User: An arginine on a helix of the Costars family protein ABRACL faces acidic side chains in an antibody Fv.

The ABRACL target is: MNVQHEVSLLVGEIQRLGSKNADGQTCVKFGVLFNDDRCANIFEALVGTLRAAKRKKIIAFEGELLLQGVHDNVDITLLQE

The starting Fv is: VH: QVQLQESGPGLVKPSETLSLTCTVSGFSDSFHIIHWVRQAPGKGLEWLGVIDSEGITVYNTPFTSRLTISVDTSKNQFSLKLSSVTAADTAVYYCARAAFRSGLHWGQGTLVTVSS VL: EIVLTQSPDFQSVTPKEKVTITCRASQSVDNNLHWYQQKPDQSPKLLIKHVSTLVSGIPSRFSGSGSGTDFTLTINSLEAEDAATYYCQQVHSLPYTFGQGTKLEIK

Co-folded model of the target and the binder:
């Protein structure tokens, strides 16, 4: 599956699993995406897809490295819908 | 089949630099997160650091002055260099890939002996 | 740095007996604790992730429990092939750390 297609699927999964933050933006914790069974069947490398989406300014999150456990509480914010 | 293969010299002289590579194959995607872990003979596991395919690294604090972890994405190769080695650096060195939701997939390890 | 202390360091065990290994963390790791098995001359093998989730392909005689700072790996009916060294690992904060290991041998 190519990165562009995975990025488009990622937006849908963020909308499915996320909720509006105080600023009205759709937001989801990294750990929620990481532990979701459907995301596990869709994305071969979730972190790679997240990094690509951030470079395209489709999503925002603090930092660069996303590791299971340590970064479970990092917010992934959808910038484009 | 996912495969990680560590390679490098089995013997390194004191004060020199230990250099290892980890070659990753059998994956359909090109994004990897690779951990380096070592185990001295008869001892436990020691986490050295982590790198992703974009070169973002974190080192375990005792190693920050001696350790360099790097990636060559064109070859799917991850490298470790540990400078100024002593006998205390004798260990089996492992690379391990963080897999989505299945934990770490470990290579077989390679023994590096530091000796004159 | 989070220190993980396992108990016991070593245990000699009769087949079919129940074995309990503990792991205590120097501060809370929530549920970010994994258990590995390592047989002689082999790389570590993940048994249990996130305290209690059994990895696919691992026999059901293995189980895990605990939370926060106190965790337990249980082997309910020991098999000869379970002779190995067992490590806990925390992934709550960097650096990742491992317990010192618990070696199980068959009597």
């Amino acid at each position: 599956m190519n990165v562009q297609h995975e990025v488009s699927l990622l937006v849908g999964e963020i909308q499915r699993l996320g909720s509006k933050n105080a600023d009205g933006q759709t937001c989801v914790k990294f750990g929620v995406l990481f532990n979701d069974d459907r995301c596990a069947n869709i994305f071969e490398a979730l972190v790679g897809t997240l990094r690509a989406a951030k470079r395209k300014k489709i999503i925002a999150f603090e930092g660069e490295l996303l590791l299971q456990g340590v970064h479970d509480n990092v917010d992934i914010t959808l910038l484009q819908e | 089949q996912v495969q990680l293969q560590e390679s490098g010299p089995g013997l390194v002289k004191p004060s020199e630099t230990l250099s290892l590579t980890c070659t990753v194959s059998g994956f359909s995607d090109s994004f990897h997160i690779i951990h380096w872990v070592r185990q001295a003979p008869g001892k436990g596991l020691e986490w050295l650091g982590v790198i992703d395919s974009e070169g973002i690294t974190v080192y375990n604090t005792p190693f920050t002055s001696r350790l360099t972890i790097s990636v060559d994405t064109s070859k799917n190769q991850f490298s470790l260099k540990l400078s100024s080695v002593t006998a205390a650096d004798t260990a089996v060195y492992y690379c391990a890939r963080a897999a989505f939701r299945s934990g770490l997939h470990w290579g077989q390890g390679t023994l590096v002996t530091v000796s004159s | 740095e989070i220190v993980l202390t396992q108990s016991p360091d070593f245990q000699s065990v009769t087949p079919k007996e129940k074995v309990t290994i503990t792991c205590r963390a120097s501060q809370s790791v929530d549920n970010n604790l994994h258990w590995y098995q390592q047989k002689p001359d082999q790389s570590p093998k993940l048994l249990i992730k996130h305290v209690s989730t059994l990895v696919s392909g691992i026999p059901s005689r293995f189980s895990g429990s605990g939370s926060g700072t106190d965790f337990t790996l249980t082997i309910n009916s020991l098999e000869a092939e379970d002779a190995a060294t067992y490590y806990c690992q925390q992934v709550h904060s960097l650096p990742y750390t491992f317990g010192q290991g618990t070696k199980l041998e068959i009597k």

How do they meet?

Expert: That arginine, target R51, forms salt bridges with heavy D52 and E54. The heavy chain also covers target V47, G48, L67 and F34, while the light chain meets the loop around target Q68 and V70. Numbering is sequential along each chain, not by an antibody scheme. All structures and binding outcomes here are computed, not measured.

User: Does a candidate with heavy F31H, I33Y and R101N hold the target as well as the start?

Expert: No, it is predicted to hold far less well. Originally, heavy F31 and I33 cover a nonpolar patch formed by target V47, G48 and L67, and heavy R101 pairs with target D37. The candidate cannot be placed reliably, so contacts cannot identify the cause. The start remains the current lead.

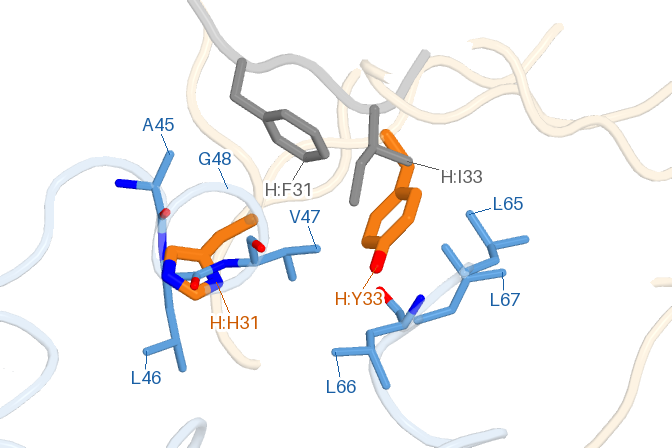
Heavy F31H and I33Y are overlaid on the earlier pose near target V47, G48 and L67, with old side chains gray, new ones orange and target residues blue. These views use one predicted model apiece and draw its polar contacts as dashes; the description keeps to bonds found in a majority of the models.

User: Is heavy E54K a stronger binder than the current lead?

Expert: No, it is predicted to be far weaker and is dropped. Heavy E54, in CDR-H2, forms salt bridges with target R51 and R55. There is no dependable structure with lysine, but a positive charge facing those arginines probably turns attraction into repulsion.

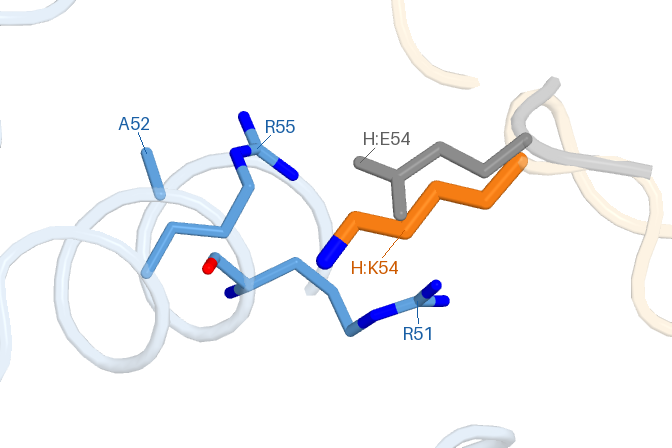
Heavy E54K is overlaid on the earlier pose beside target R51 and R55.

User: Quick check on heavy D29H with F31Y: gain, loss or wash?

Expert: A predicted gain, and this becomes the current lead. In CDR-H1, heavy D29 puts a negative charge near target E44, whereas histidine rests against target E44 and A45 without that conflict. Heavy Y31 keeps the phenylalanine's contacts with target V47 and G48 and adds A45 and R51, while heavy I33 picks up target L65. Charge relief and broader packing may both help, but neither mutation is tested alone.

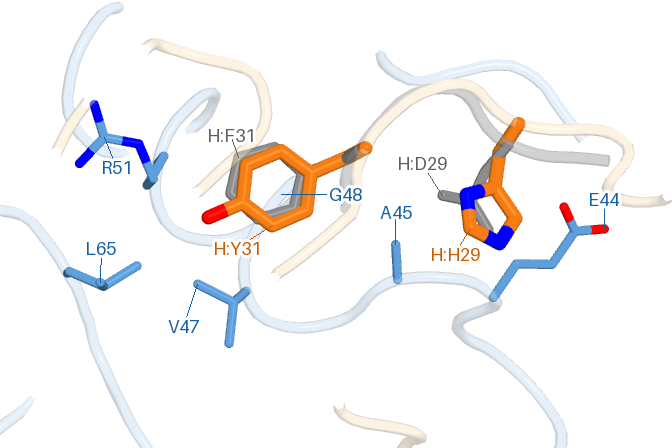
Heavy D29H and F31Y appear with target E44, A45, V47, G48 and R51.

User: What verdict would you give heavy F100Q?

Expert: Favorable: modelled binding goes up, and the mutation is carried forward. Heavy F100, in CDR-H3, lies against target F34, C39, A40 and L46. Glutamine gives up target C39, keeps the rest and hydrogen-bonds to the backbone of target F34. This suggests that the largely nonpolar patch also offers a backbone group that an amide can satisfy.

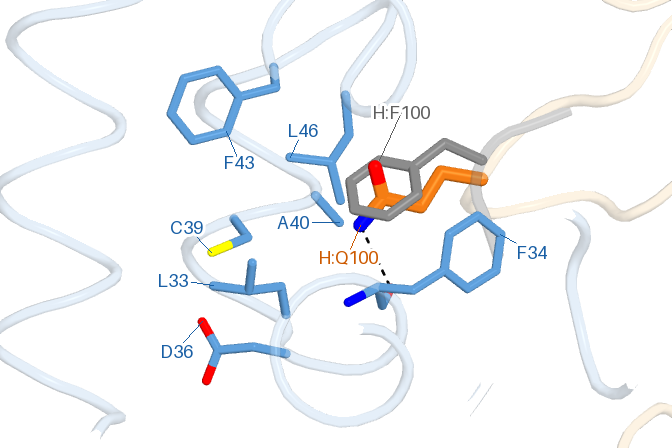
Heavy F100Q is shown among target F34, C39, A40 and L46.

User: Does light V55L retain, exceed or fall short of the current lead's binding?

Expert: It is expected to retain it, and the lead stays. Neither side chain at this CDR-L2 position makes lasting contact with the target, so the extra carbon probably has nothing to engage.

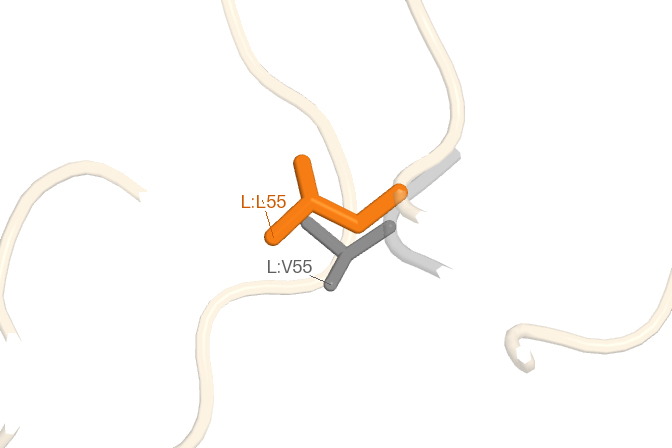
Light V55L is shown with no target residue close enough to draw.

User: Does light Y96R hold on as well as the current lead?

Expert: Yes, about as well in the prediction, so the lead keeps tyrosine. Light Y96, in CDR-L3, hydrogen-bonds to the backbone of target Q68 and leans on target V70. Arginine loses the packing but preserves the bond, which may be enough here.

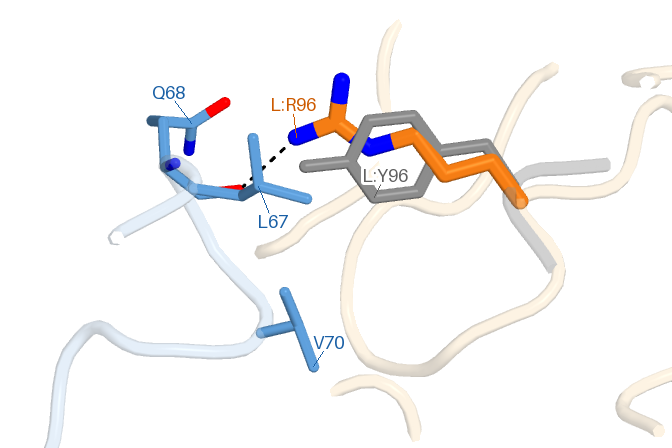
Light Y96R appears beside target L67, Q68 and V70.

User: Does heavy S102E with light V91T make a stronger binder?

Expert: No, computed binding is equivalent, and this candidate is set aside. Heavy position 102, in CDR-H3, has no stable target contact either way. Light T91 keeps the valine's backbone hydrogen bond to target V70, and both it and light N32 gain hydrogen bonds to target Q68. These bring no evident benefit, perhaps because they only replace bonds to water.

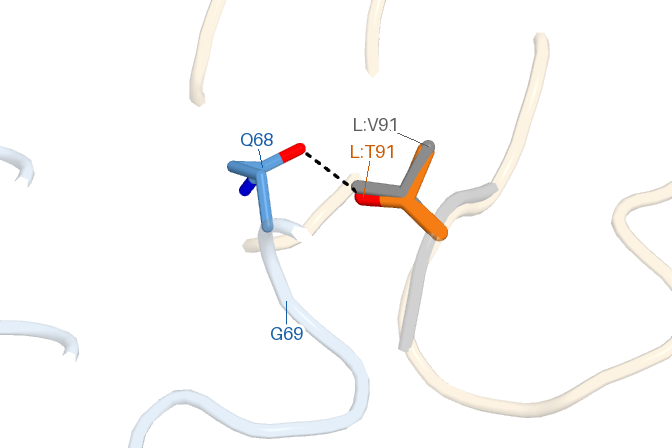
Light V91T is shown with target Q68 and G69.

User: Heavy Y31R: gain, loss or wash?

Expert: A large predicted loss, so tyrosine stays. Heavy Y31 spans target A45, V47, G48 and R51, but arginine keeps only G48. Heavy H29, I33 and I56 also lose their contacts with target A45, L65 and E64, respectively. A flat ring probably suits the helix surface left open by glycine better than a flexible chain whose charge target R51 may repel.

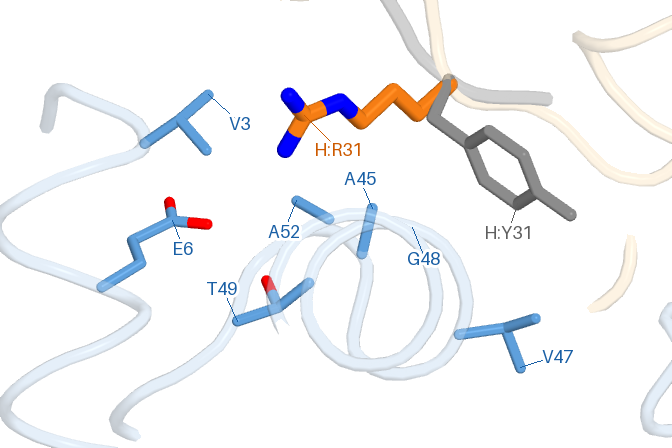
Heavy Y31R appears near target A45, V47 and G48.

User: What is the verdict on heavy D52Y, R97Y and R101L together?

Expert: Unfavorable: predicted binding drops sharply, and the lead stands. In the lead, heavy D52 pairs with target R51, heavy R97 pairs with target E44, and heavy R101 touches target A40 and hydrogen-bonds to target N41. The candidate's placement is uncertain. Losing these polar partnerships is a plausible cause, though the blame cannot be divided.

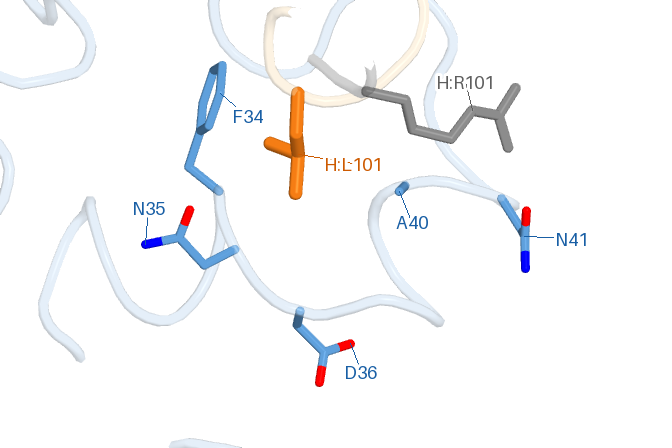
Heavy R101L is shown near target F34, A40 and N41.

User: Does a candidate with heavy Y31L, I33F and V50L match, exceed or fall short of the current lead?

Expert: It is predicted to fall far short and is discarded. Beside the broad contact made by heavy Y31, heavy I33 fits against target V47 and L65, and heavy V50 against target L67. No reliable pose shows what the replacements do. All three are nonpolar, which suggests that this patch needs the proper shape as well as hydrophobicity.

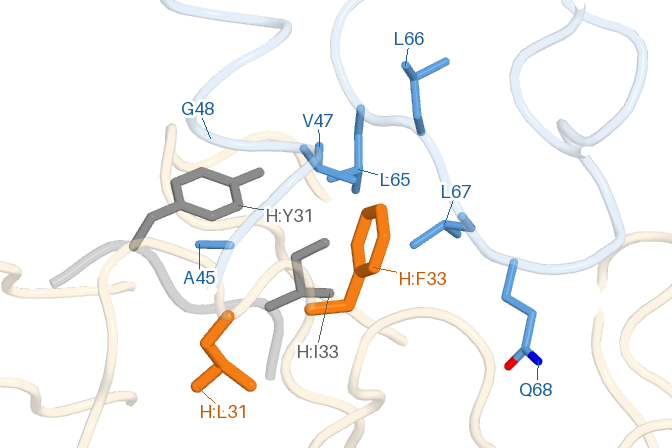
Heavy Y31L and I33F are overlaid on the earlier pose near target V47, G48, L65 and L67.

User: With heavy H35M, heavy D52G and light N32H, does the Fv hold on as well as before?

Expert: No, it holds less well in the model, so none is kept. Heavy position 35 only grazes target L67 either way. Light H32, in CDR-L1, turns marginal contacts into packing against target G69 and a hydrogen bond to target D72. However, glycine removes the salt bridge from heavy D52 to target R51. The bridge from heavy E54 to target R55 and the backbone bond from light V91 to target V70 also disappear, and these losses probably outweigh the new light-chain contacts.

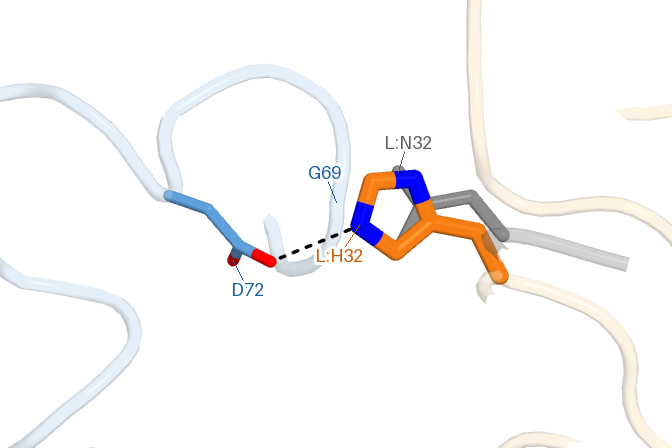
Light N32H appears with target G69 and D72.

User: Do heavy D52Y, heavy Q100I and light H92V give a stronger binder?

Expert: No, the prediction is far weaker, and the lead is unchanged. Tyrosine lacks the charge that pairs heavy D52 with target R51, and isoleucine lacks the amide that links heavy Q100 to the backbone of target F34. Light H92 only brushes target G69 and V70. The heavy mutations therefore seem likelier causes, but there is no trustworthy pose to confirm it.

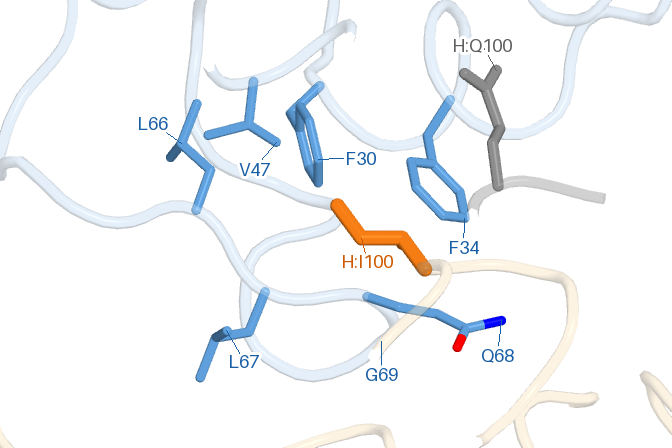
Heavy Q100I is overlaid on the earlier pose near target F34, V47 and L66.

User: Heavy S102E with light H50E and Y96F: gain, loss or wash?

Expert: A computed gain, and all three enter the current lead. Light H50, in CDR-L2, scarcely reaches target N35 and Q68, whereas glutamate hydrogen-bonds to Q68, despite lying near the negative target D72. Light F96 gives up tyrosine's bond to the target backbone but covers target L67 as well as V70, while light L94 loses both contacts. Heavy E102 makes no lasting contact, though heavy R101 gains a bond to the backbone of target D37, and light N32 settles against target G69. A better fit around the target loop may explain the gain, but no single mutation can take the credit.

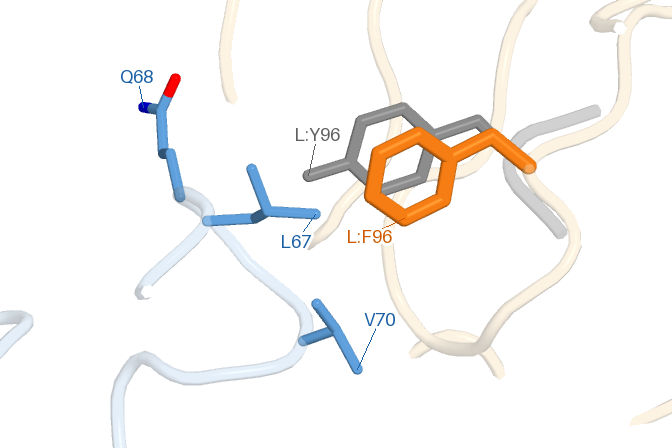
Light Y96F is shown beside target L67, Q68 and V70.

User: How would you judge heavy T57S, heavy Q100M and light V91T?

Expert: Neutral: modelled binding is flat, so the lead stays. Heavy position 57 has no persistent target contact with either residue. Methionine at heavy 100 loses the bond to the backbone of target F34 but adds packing against target C39 and L46. Light T91 again bonds to target Q68, and light E50 gains a bond to target N35. These exchanges may roughly cancel.

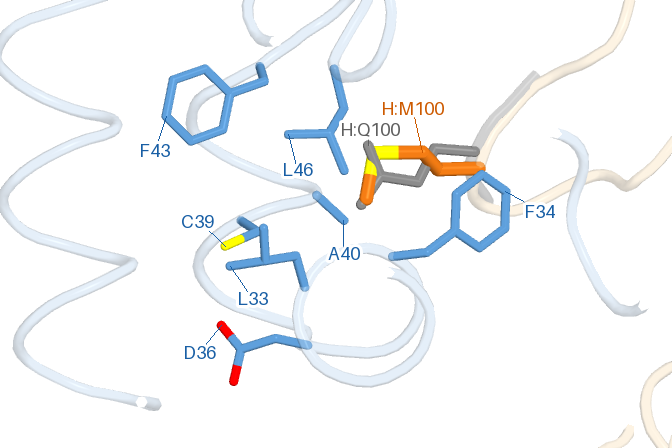
Heavy Q100M appears among target F34, C39, A40 and L46.

User: Does heavy D52N with light F96P retain, exceed or fall short of the current lead's binding?

Expert: It is expected to fall far short and is dropped. Asparagine still touches target L65 but loses the salt bridge to target R51, and packing by heavy Y31, I33 and E54 thins. Proline loses the ring's contacts with target L67 and V70, although light L94 regains V70. Both the missing charge and the missing ring may contribute.

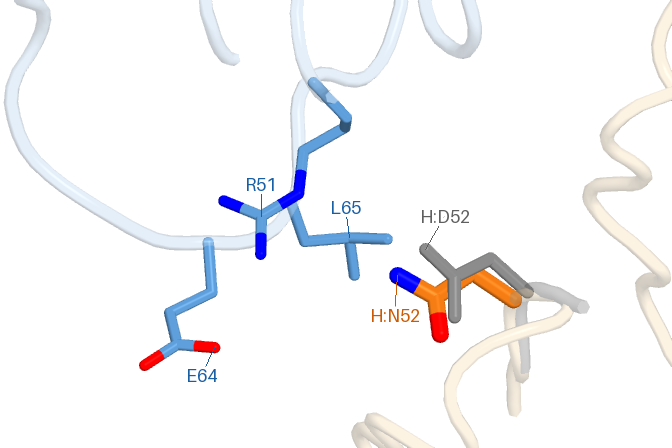
Heavy D52N is shown with target R51, E64 and L65.

User: Does light S93L hold the target as well as the current lead?

Expert: Yes, about as well by prediction, and serine is kept. Both side chains at this CDR-L3 position only skim target V70, so leucine probably buries little extra surface.

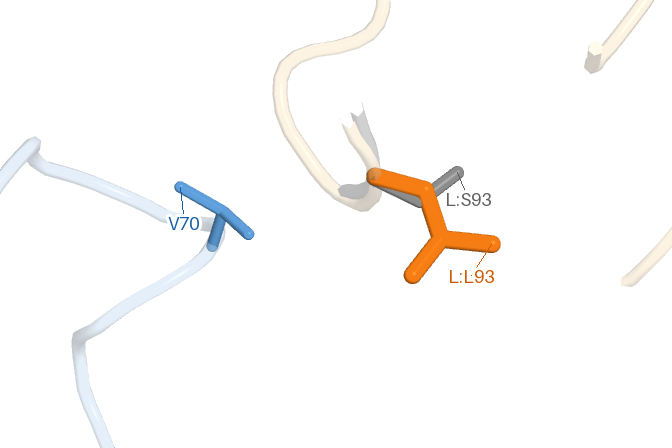
Light S93L appears near target V70.

User: Which design comes out best overall?

Expert: The one carrying heavy D29H, F31Y, F100Q and S102E with light H50E and Y96F. It is predicted to bind far better than the start, with a confidently modelled interface.

Its sequence is: VH: QVQLQESGPGLVKPSETLSLTCTVSGFSHSYHIIHWVRQAPGKGLEWLGVIDSEGITVYNTPFTSRLTISVDTSKNQFSLKLSSVTAADTAVYYCARAAQREGLHWGQGTLVTVSS VL: EIVLTQSPDFQSVTPKEKVTITCRASQSVDNNLHWYQQKPDQSPKLLIKEVSTLVSGIPSRFSGSGSGTDFTLTINSLEAEDAATYYCQQVHSLPFTFGQGTKLEIK

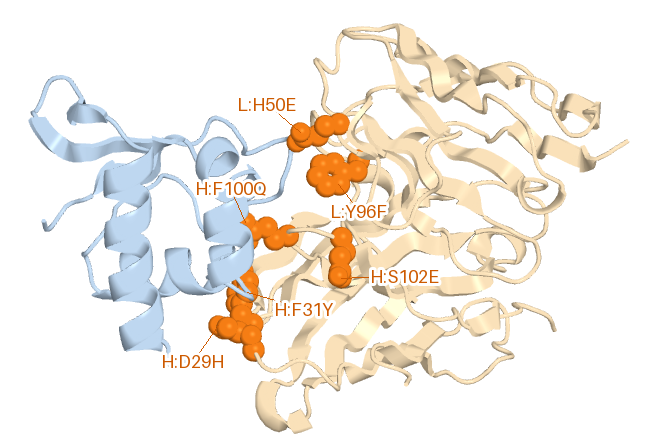
The whole final complex shows the target in pale blue and the binder in pale orange, with side chains that differ from the start as orange spheres.

User: What does this target want from a binder?

Expert: The predictions favor acidic side chains at heavy 52 and 54, facing target R51 and R55. They favor an aromatic ring at heavy 31 over target V47 and G48, alongside histidine rather than an acid at heavy 29, and compact branched residues at heavy 33 and 50 around target L67. At heavy 100, glutamine does better than phenylalanine, and methionine appears tolerated. On the light chain, the preferred combination has glutamate at 50 bonding to target Q68, phenylalanine at 96 covering target L67 and V70, and a backbone bond from 91 to target V70.

The predictions argue against lysine at heavy 54 and arginine at heavy 31. Every candidate that removes the acid at heavy 52 or enlarges heavy 33 also fares worse, though always with other mutations present. Slightly or substantially larger nonpolar residues at the fringe, as at light 55 and 93, bring no computed benefit.